# A nanobody against the helical face of an OmpH family protein

The binder covered a helical surface of an OmpH family outer membrane protein from a Deltaproteobacteria bacterium, where aliphatic and aromatic side chains lay among charged ones. All structures and binding outcomes here were computed, not measured.

Target sequence: MRDRVTGGKSGRRARVALGLAAIVVGLGAARPAAAEQKIAVIDMQRALNECDAGKRAKEQVKAKFERSQNQLKKQRDDLDRLKGDYERKATVLKEEERRNLEKDLESRGLEFKRKYEDFQRELKETDAELTKSIVEELYGLVRDYGEKHGYTLVLEASSGALLYNDKTVDVTDEIVKLHNASAHKEASKRSLDKE

Starting nanobody: QVQLQESGGGLVQAGGSLRLSCAASGIDIMMNDVAWYRQTPGKQRERIAIITLGGRIEYVDSVKGRFTISRDDAKNTMYLQMNSLIPEDTAVYYCNLKRKLRLVNFNFWGRGTQVTVSS

Modelled complex:
């Protein structure tokens, strides 16, 4: 009795009409052909996360993030050691030596900040590029799926406007399966195209 | 397993200071958004301070100038220094670690620590 997708509550008998619809006067109870409205819901973020291409892209971004963190940690550790040396030696160093150490600290700090910003930008760009390609493919599949199966409307679950849906209207798993099948077919075609 | 654990809460008189700590385990805080939130009974949880991925620091007006968020990546810990406390600061304080990349997106919360400011 999960009937959010019914087009109303039952579209099976709407076409029988019998010519009696005009008799009921209450007319509001009649179920026209509009009871055949078919609505689906897609969770695009879940589809992105669960499809094979999305999983591979996720691992790429994770690996890149971890490499960036490790490089920054090494630079931070070097800065901390140099700062410790300065603090231990500042009052006994000759003025020229102290100023050289201060300049080295400043230079390394600026390089760290620059590298931090570069890695942040690169990660955002990589995430956006990988996401864009996959999401565009998923949108195409949703459109084709909706047309093939006679859906009137497909709603995005993660938009914030959707407060409730029955699991039976959720087509996310089917779209993931279609995307995975399409990707395998495309990979096989590319292998054959290599002379 | 990611865990965030707050400490340093408690009872303090108005005008006093507290330093909250949040130790992270199972995840590295470097290059992630770190934030402090607070919640009073019957109200929505409010973000009061954040260090964004880019290093930008933002505060809500009600705490600006009194609270300071910081981080120590070597200790994998974030901090909130709270000065000039007033009774309106009484709340449960939560640390938050967030990454907003579309492919790698998470939002982790601490269990919260009570701060009570008596007049």

Numbering is sequential along each chain, with no antibody scheme applied. The binder's CDR1 lay against the target's Phe65, Leu72 and Tyr116, while CDR3 reached toward its Leu48, Val61 and Asp127. Each trial modified the best design so far, called the reference, and was compared with it.

## CDR3 and its neighbours

The first trial made F106Y in CDR3, where Phe106 had no consistent contact with the target. Predicted affinity was higher, and this became the reference. Tyr106 rested against the target's Phe65, which probably explained the gain, although the contacts revealed no role for the hydroxyl.

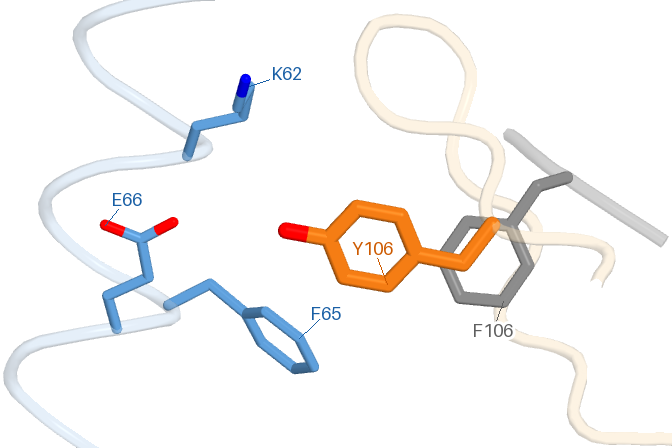
F106Y near the target's Lys62, Phe65 and Glu66, with the old side chain gray, the new one orange and target residues blue. Each close-up shows one of several predicted models, with close polar atoms joined by dashes; the text counts only contacts that most of the models share.

L101I altered a leucine that lay against the target's Leu123 and Asp127. The predicted effect was strongly negative, and the variant could not be placed with confidence. Isoleucine is just as hydrophobic but branches closer to the backbone, so shape probably mattered here.

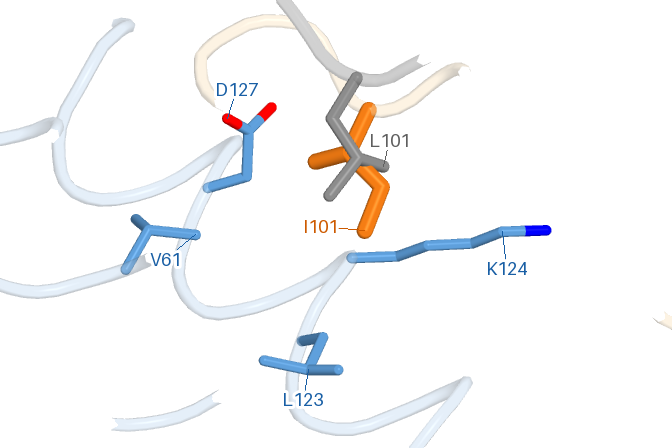
L101I with the target's Val61, Leu123, Lys124 and Asp127.

Next came D28T+V104P. In CDR1, Asp28 had a salt bridge to the target's Lys73 and a backbone hydrogen bond to Gln69, while Val104 touched the target's Val61 and Lys62. The pair was expected to hurt badly, and no reliable pose emerged. Either the lost charge or proline's constraint on the loop could have been responsible.

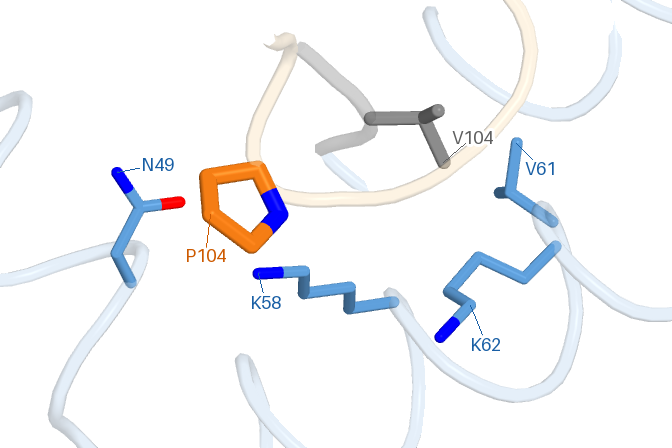
V104P, laid onto the earlier pose, with the target's Asn49, Lys58, Val61 and Lys62.

L103N replaced a leucine nestled among the target's Leu48, Ala57 and Val61, with its backbone hydrogen-bonded to Asp127. Predicted affinity was far lower, and the binder's position was uncertain. A polar amide was presumably a poor substitute in this aliphatic patch.

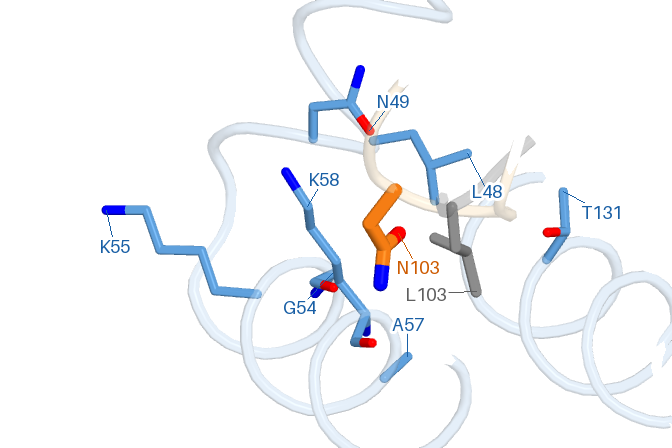
L103N, laid onto the earlier pose, near the target's Leu48, Ala57, Lys58 and Thr131.

L103Y+V104F changed the same leucine together with the valine that touched the target's Val61 and Lys62. The predicted effect was again strongly negative. Tyr103 kept the bond to Asp127 but left Ala57 and Val61 for the target's Ala128, Thr131 and Val135, while Phe104 spread over the vacated patch. The binder's Met30 also lost its bond to Gln69. The rings may have forced a poorer fit despite their broad contacts, but neither could be blamed alone.

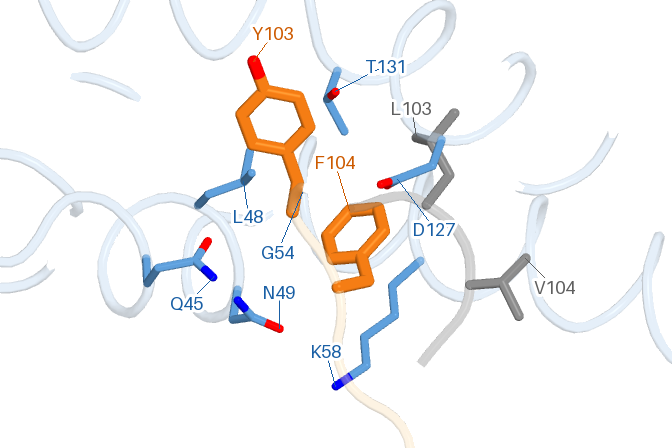
L103Y+V104F, with the old binder laid onto the new pose, near the target's Leu48, Lys58, Asp127 and Thr131.

## CDR1 and the surface around Phe65

In M31R+Y106D, both original residues touched the target's Phe65, and Met31 also contacted Ser68, Leu72, Tyr116, Phe119 and Gln120. Predicted affinity fell steeply, with no dependable placement. Bringing charges against a largely nonpolar surface was the likely cost, though the two changes were not separated.

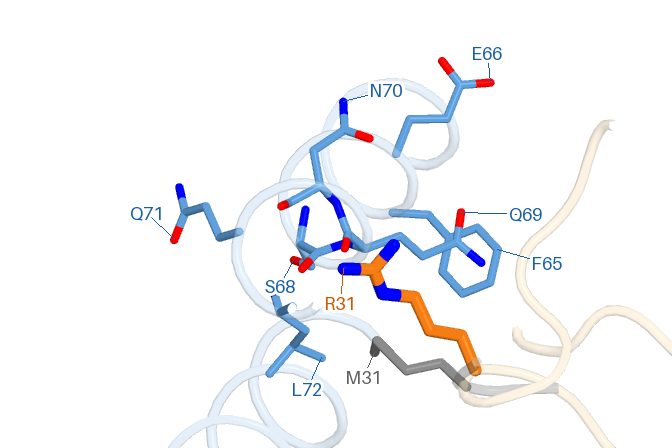
M31R, laid onto the earlier pose, near the target's Phe65, Ser68, Gln69 and Leu72.

D28E lengthened the acid that paired with the target's Lys73 and touched Gln69. The predicted effect was neutral, so the reference stood. Glu28 preserved both the salt bridge and the backbone bond, suggesting that either acid could serve.

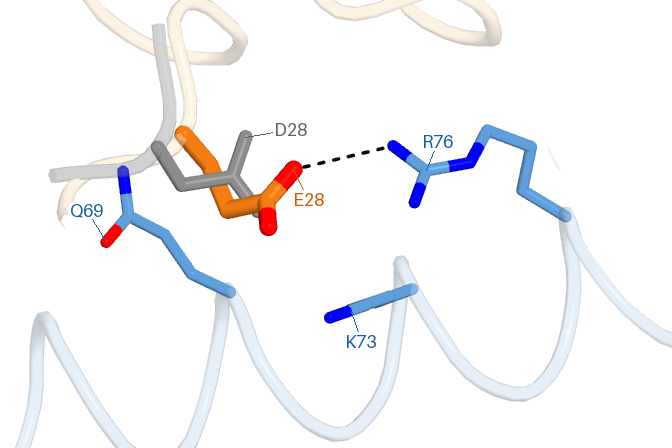
D28E with the target's Gln69, Lys73 and Arg76.

D28E+M30I combined that change with one at Met30, which touched the target's Leu72 and bonded through its backbone to Gln69. This was expected to help, and both changes were carried forward. Glu28 kept the salt bridge, while Ile30 retained the methionine's contacts and added packing against Gln69 and Tyr116. Since D28E alone had been neutral, the extra packing by Ile30 was the likelier source of the gain, at least alongside Glu28.

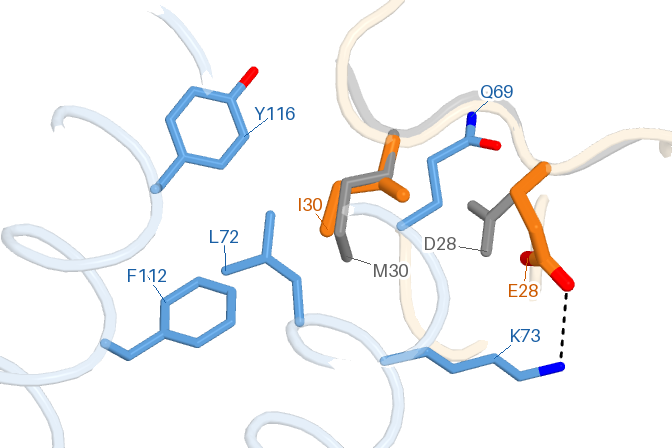
D28E+M30I with the target's Gln69, Leu72, Lys73, Phe112 and Tyr116.

N32I+R99E involved both loops. Asn32 only grazed the target's Phe65 and Gln69, whereas Arg99 leaned on Phe65 and hydrogen-bonded to Gln120. Predicted affinity was about the same, and neither change was kept. Both new residues packed against Phe65, but the bond to Gln120 disappeared, as did Ile30's contact with Tyr116. Gains and losses may have cancelled.

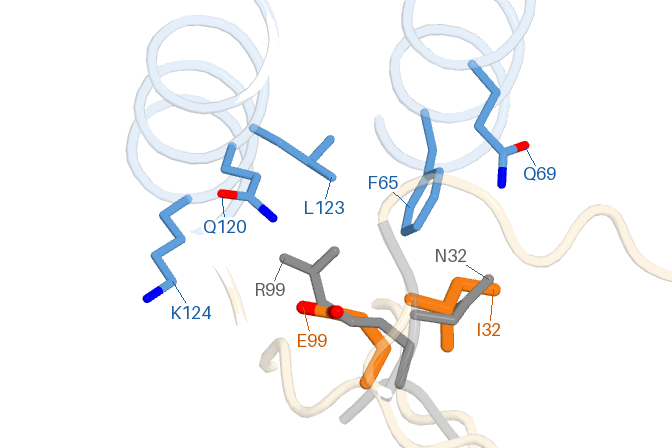
N32I+R99E near the target's Phe65, Gln69 and Gln120.

I30M+R99Q restored the methionine in place of Ile30, which touched the target's Gln69, Leu72 and Tyr116, and again removed the arginine bonded to Gln120. No clear predicted effect followed, and the reference remained. Met30 lay against Leu72 and Lys73, and Gln99 merely brushed Phe65. New backbone bonds, from the binder's Met31 to Tyr116 and Leu53 to Gln120, may have compensated. Any advantage of isoleucine thus seemed to depend on context.

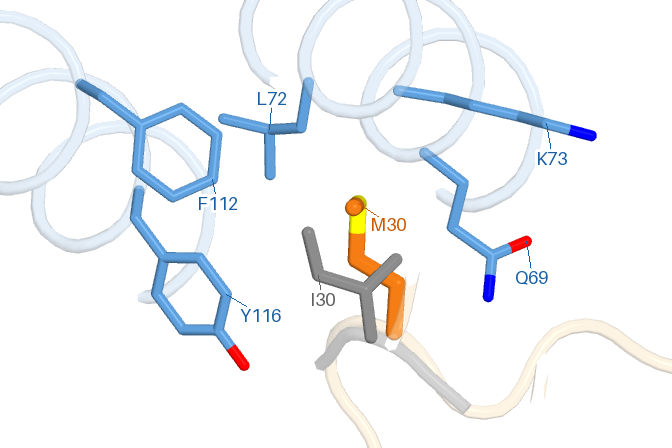
I30M with the target's Gln69, Leu72, Lys73, Phe112 and Tyr116.

## CDR2 and the flanks of the interface

L53V+Y106F changed a CDR2 leucine that scarcely reached the target's Tyr116 and Gln120, along with the tyrosine on Phe65. The pair was expected neither to help nor to hurt, and was set aside. Val53 made a backbone bond to Tyr116, and Glu28 switched its salt bridge from the target's Lys73 to Arg76. Phe106 now touched Phe65, suggesting that this contact did not require a hydroxyl.

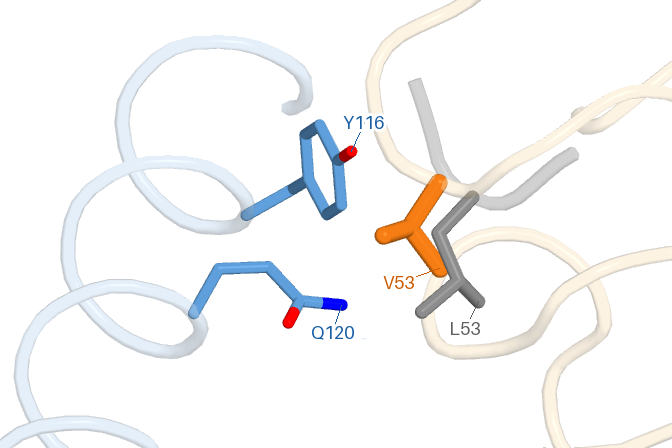
L53V with the target's Tyr116 and Gln120.

R99D+L101F replaced the arginine contacting the target's Phe65 and Gln120 and the leucine on Leu123 and Asp127. Predicted affinity was much lower, and the pose was unresolved. Position 99 had accepted glutamate and glutamine in other pairs, while position 101 had not tolerated even isoleucine. That made the bulky Phe101 the stronger suspect, without clearing Asp99.

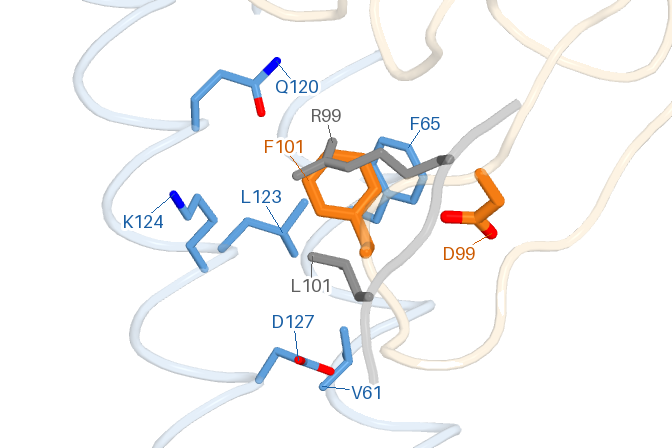
R99D+L101F, laid onto the earlier pose, near the target's Phe65, Gln120, Leu123 and Asp127.

N32F+Y106L changed the asparagine that skimmed the target's Phe65 and Gln69 and the tyrosine resting on Phe65. The predicted effect was positive, giving a new reference. Phe32 and Leu106 both packed against Phe65. CDR1 also resettled: Ile27 met the target's Gln69, Ile30 gave up its contacts with that residue, and Glu28 touched Leu72 and moved its salt bridge to Arg76. Better nonpolar cover of Phe65 was a plausible reason, but the credit belonged to the pair.

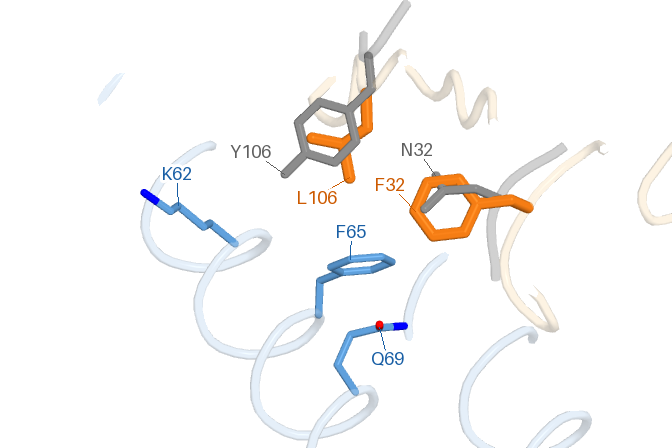
N32F+Y106L with the target's Lys62, Phe65 and Gln69.

## The two loop tips

I30V trimmed the isoleucine, which by then sat against the target's Phe112 and Tyr116. Predicted affinity was essentially unchanged, and Ile30 stayed. Valine touched both rings and added a backbone bond to Gln120, so the extra methyl group appeared dispensable.

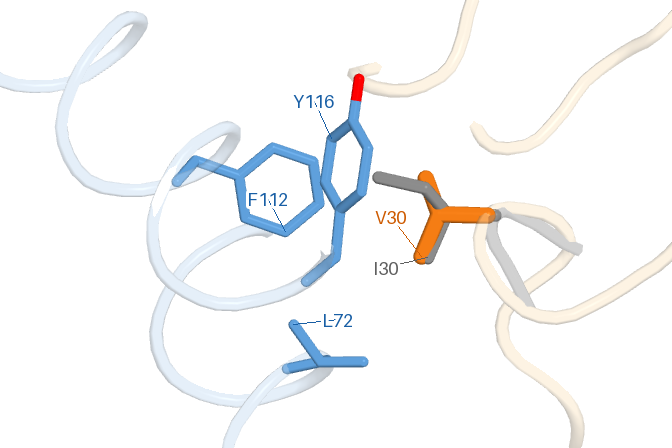
I30V with the target's Leu72, Phe112 and Tyr116.

E28L+L103P changed a residue in each loop. Glu28 formed the salt bridge to the target's Arg76 and touched Gln69, Leu72 and Lys73. Leu103 contacted Leu48, Ala57, Lys58, Val61 and Thr131 and bonded to Asp127. The combination was expected to hurt severely and was dropped. The pose shifted, Leu28 lacked the salt bridge, and Pro103 lost Val61, Thr131 and the bond to Asp127, consistent with proline having no backbone NH. Either change could have contributed.

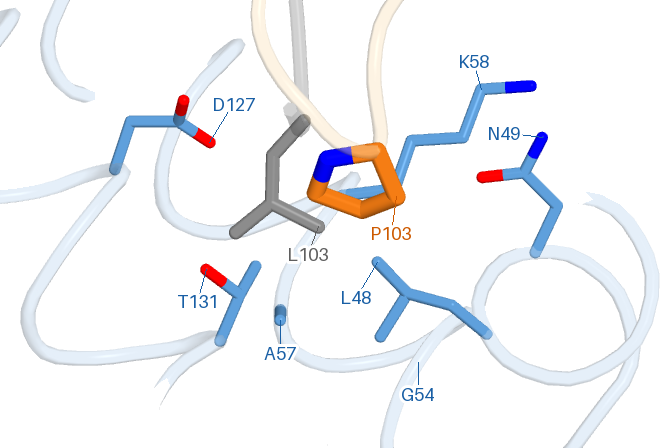
L103P near the target's Leu48, Ala57, Lys58, Asp127 and Thr131.

## What the target wanted from a binder

The best design came from the N32F+Y106L trial and differed from the start by D28E+M30I+N32F+F106L. Its predicted affinity was far higher than the starting nanobody's, and its interface was modelled with confidence.

Final nanobody: QVQLQESGGGLVQAGGSLRLSCAASGIEIIMFDVAWYRQTPGKQRERIAIITLGGRIEYVDSVKGRFTISRDDAKNTMYLQMNSLIPEDTAVYYCNLKRKLRLVNLNFWGRGTQVTVSS

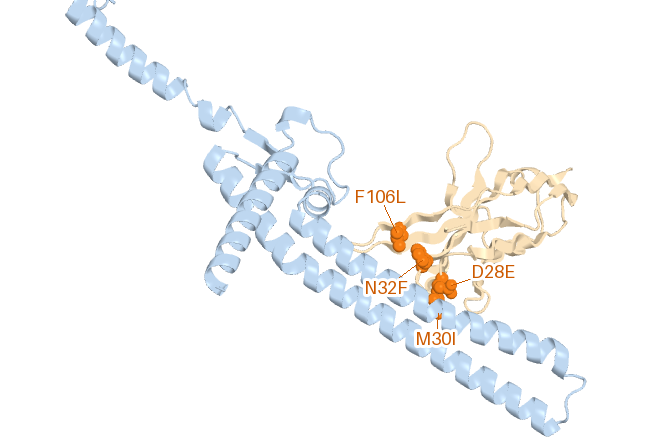
The final complex, with the target pale blue, the binder pale orange and side chains that differ from the start as orange spheres.

In CDR3, the predictions favored leucine at 101, against the target's Leu123, and at 103, among its Leu48, Ala57 and Val61. Between them, the binder's Arg102 hydrogen-bonded to the target's Gln45 and Asp127, but was never varied.

Around the target's aromatic residues, they favored nonpolar side chains: Met31 among Phe65, Tyr116 and Phe119, isoleucine or valine at 30, and Phe32 with Leu106 over Phe65. The leading designs all kept an acid at binder position 28, within reach of the target's Lys73 or Arg76. Positions 53 and 99 looked more forgiving.

The changes to avoid, by these predictions, were isoleucine at 101 and asparagine at 103, each costly alone. On the weaker evidence of paired changes, they also argued against aromatic rings at 101, 103 or 104, proline at 103 or 104, charges at 31 or 106, and loss of the acid at 28.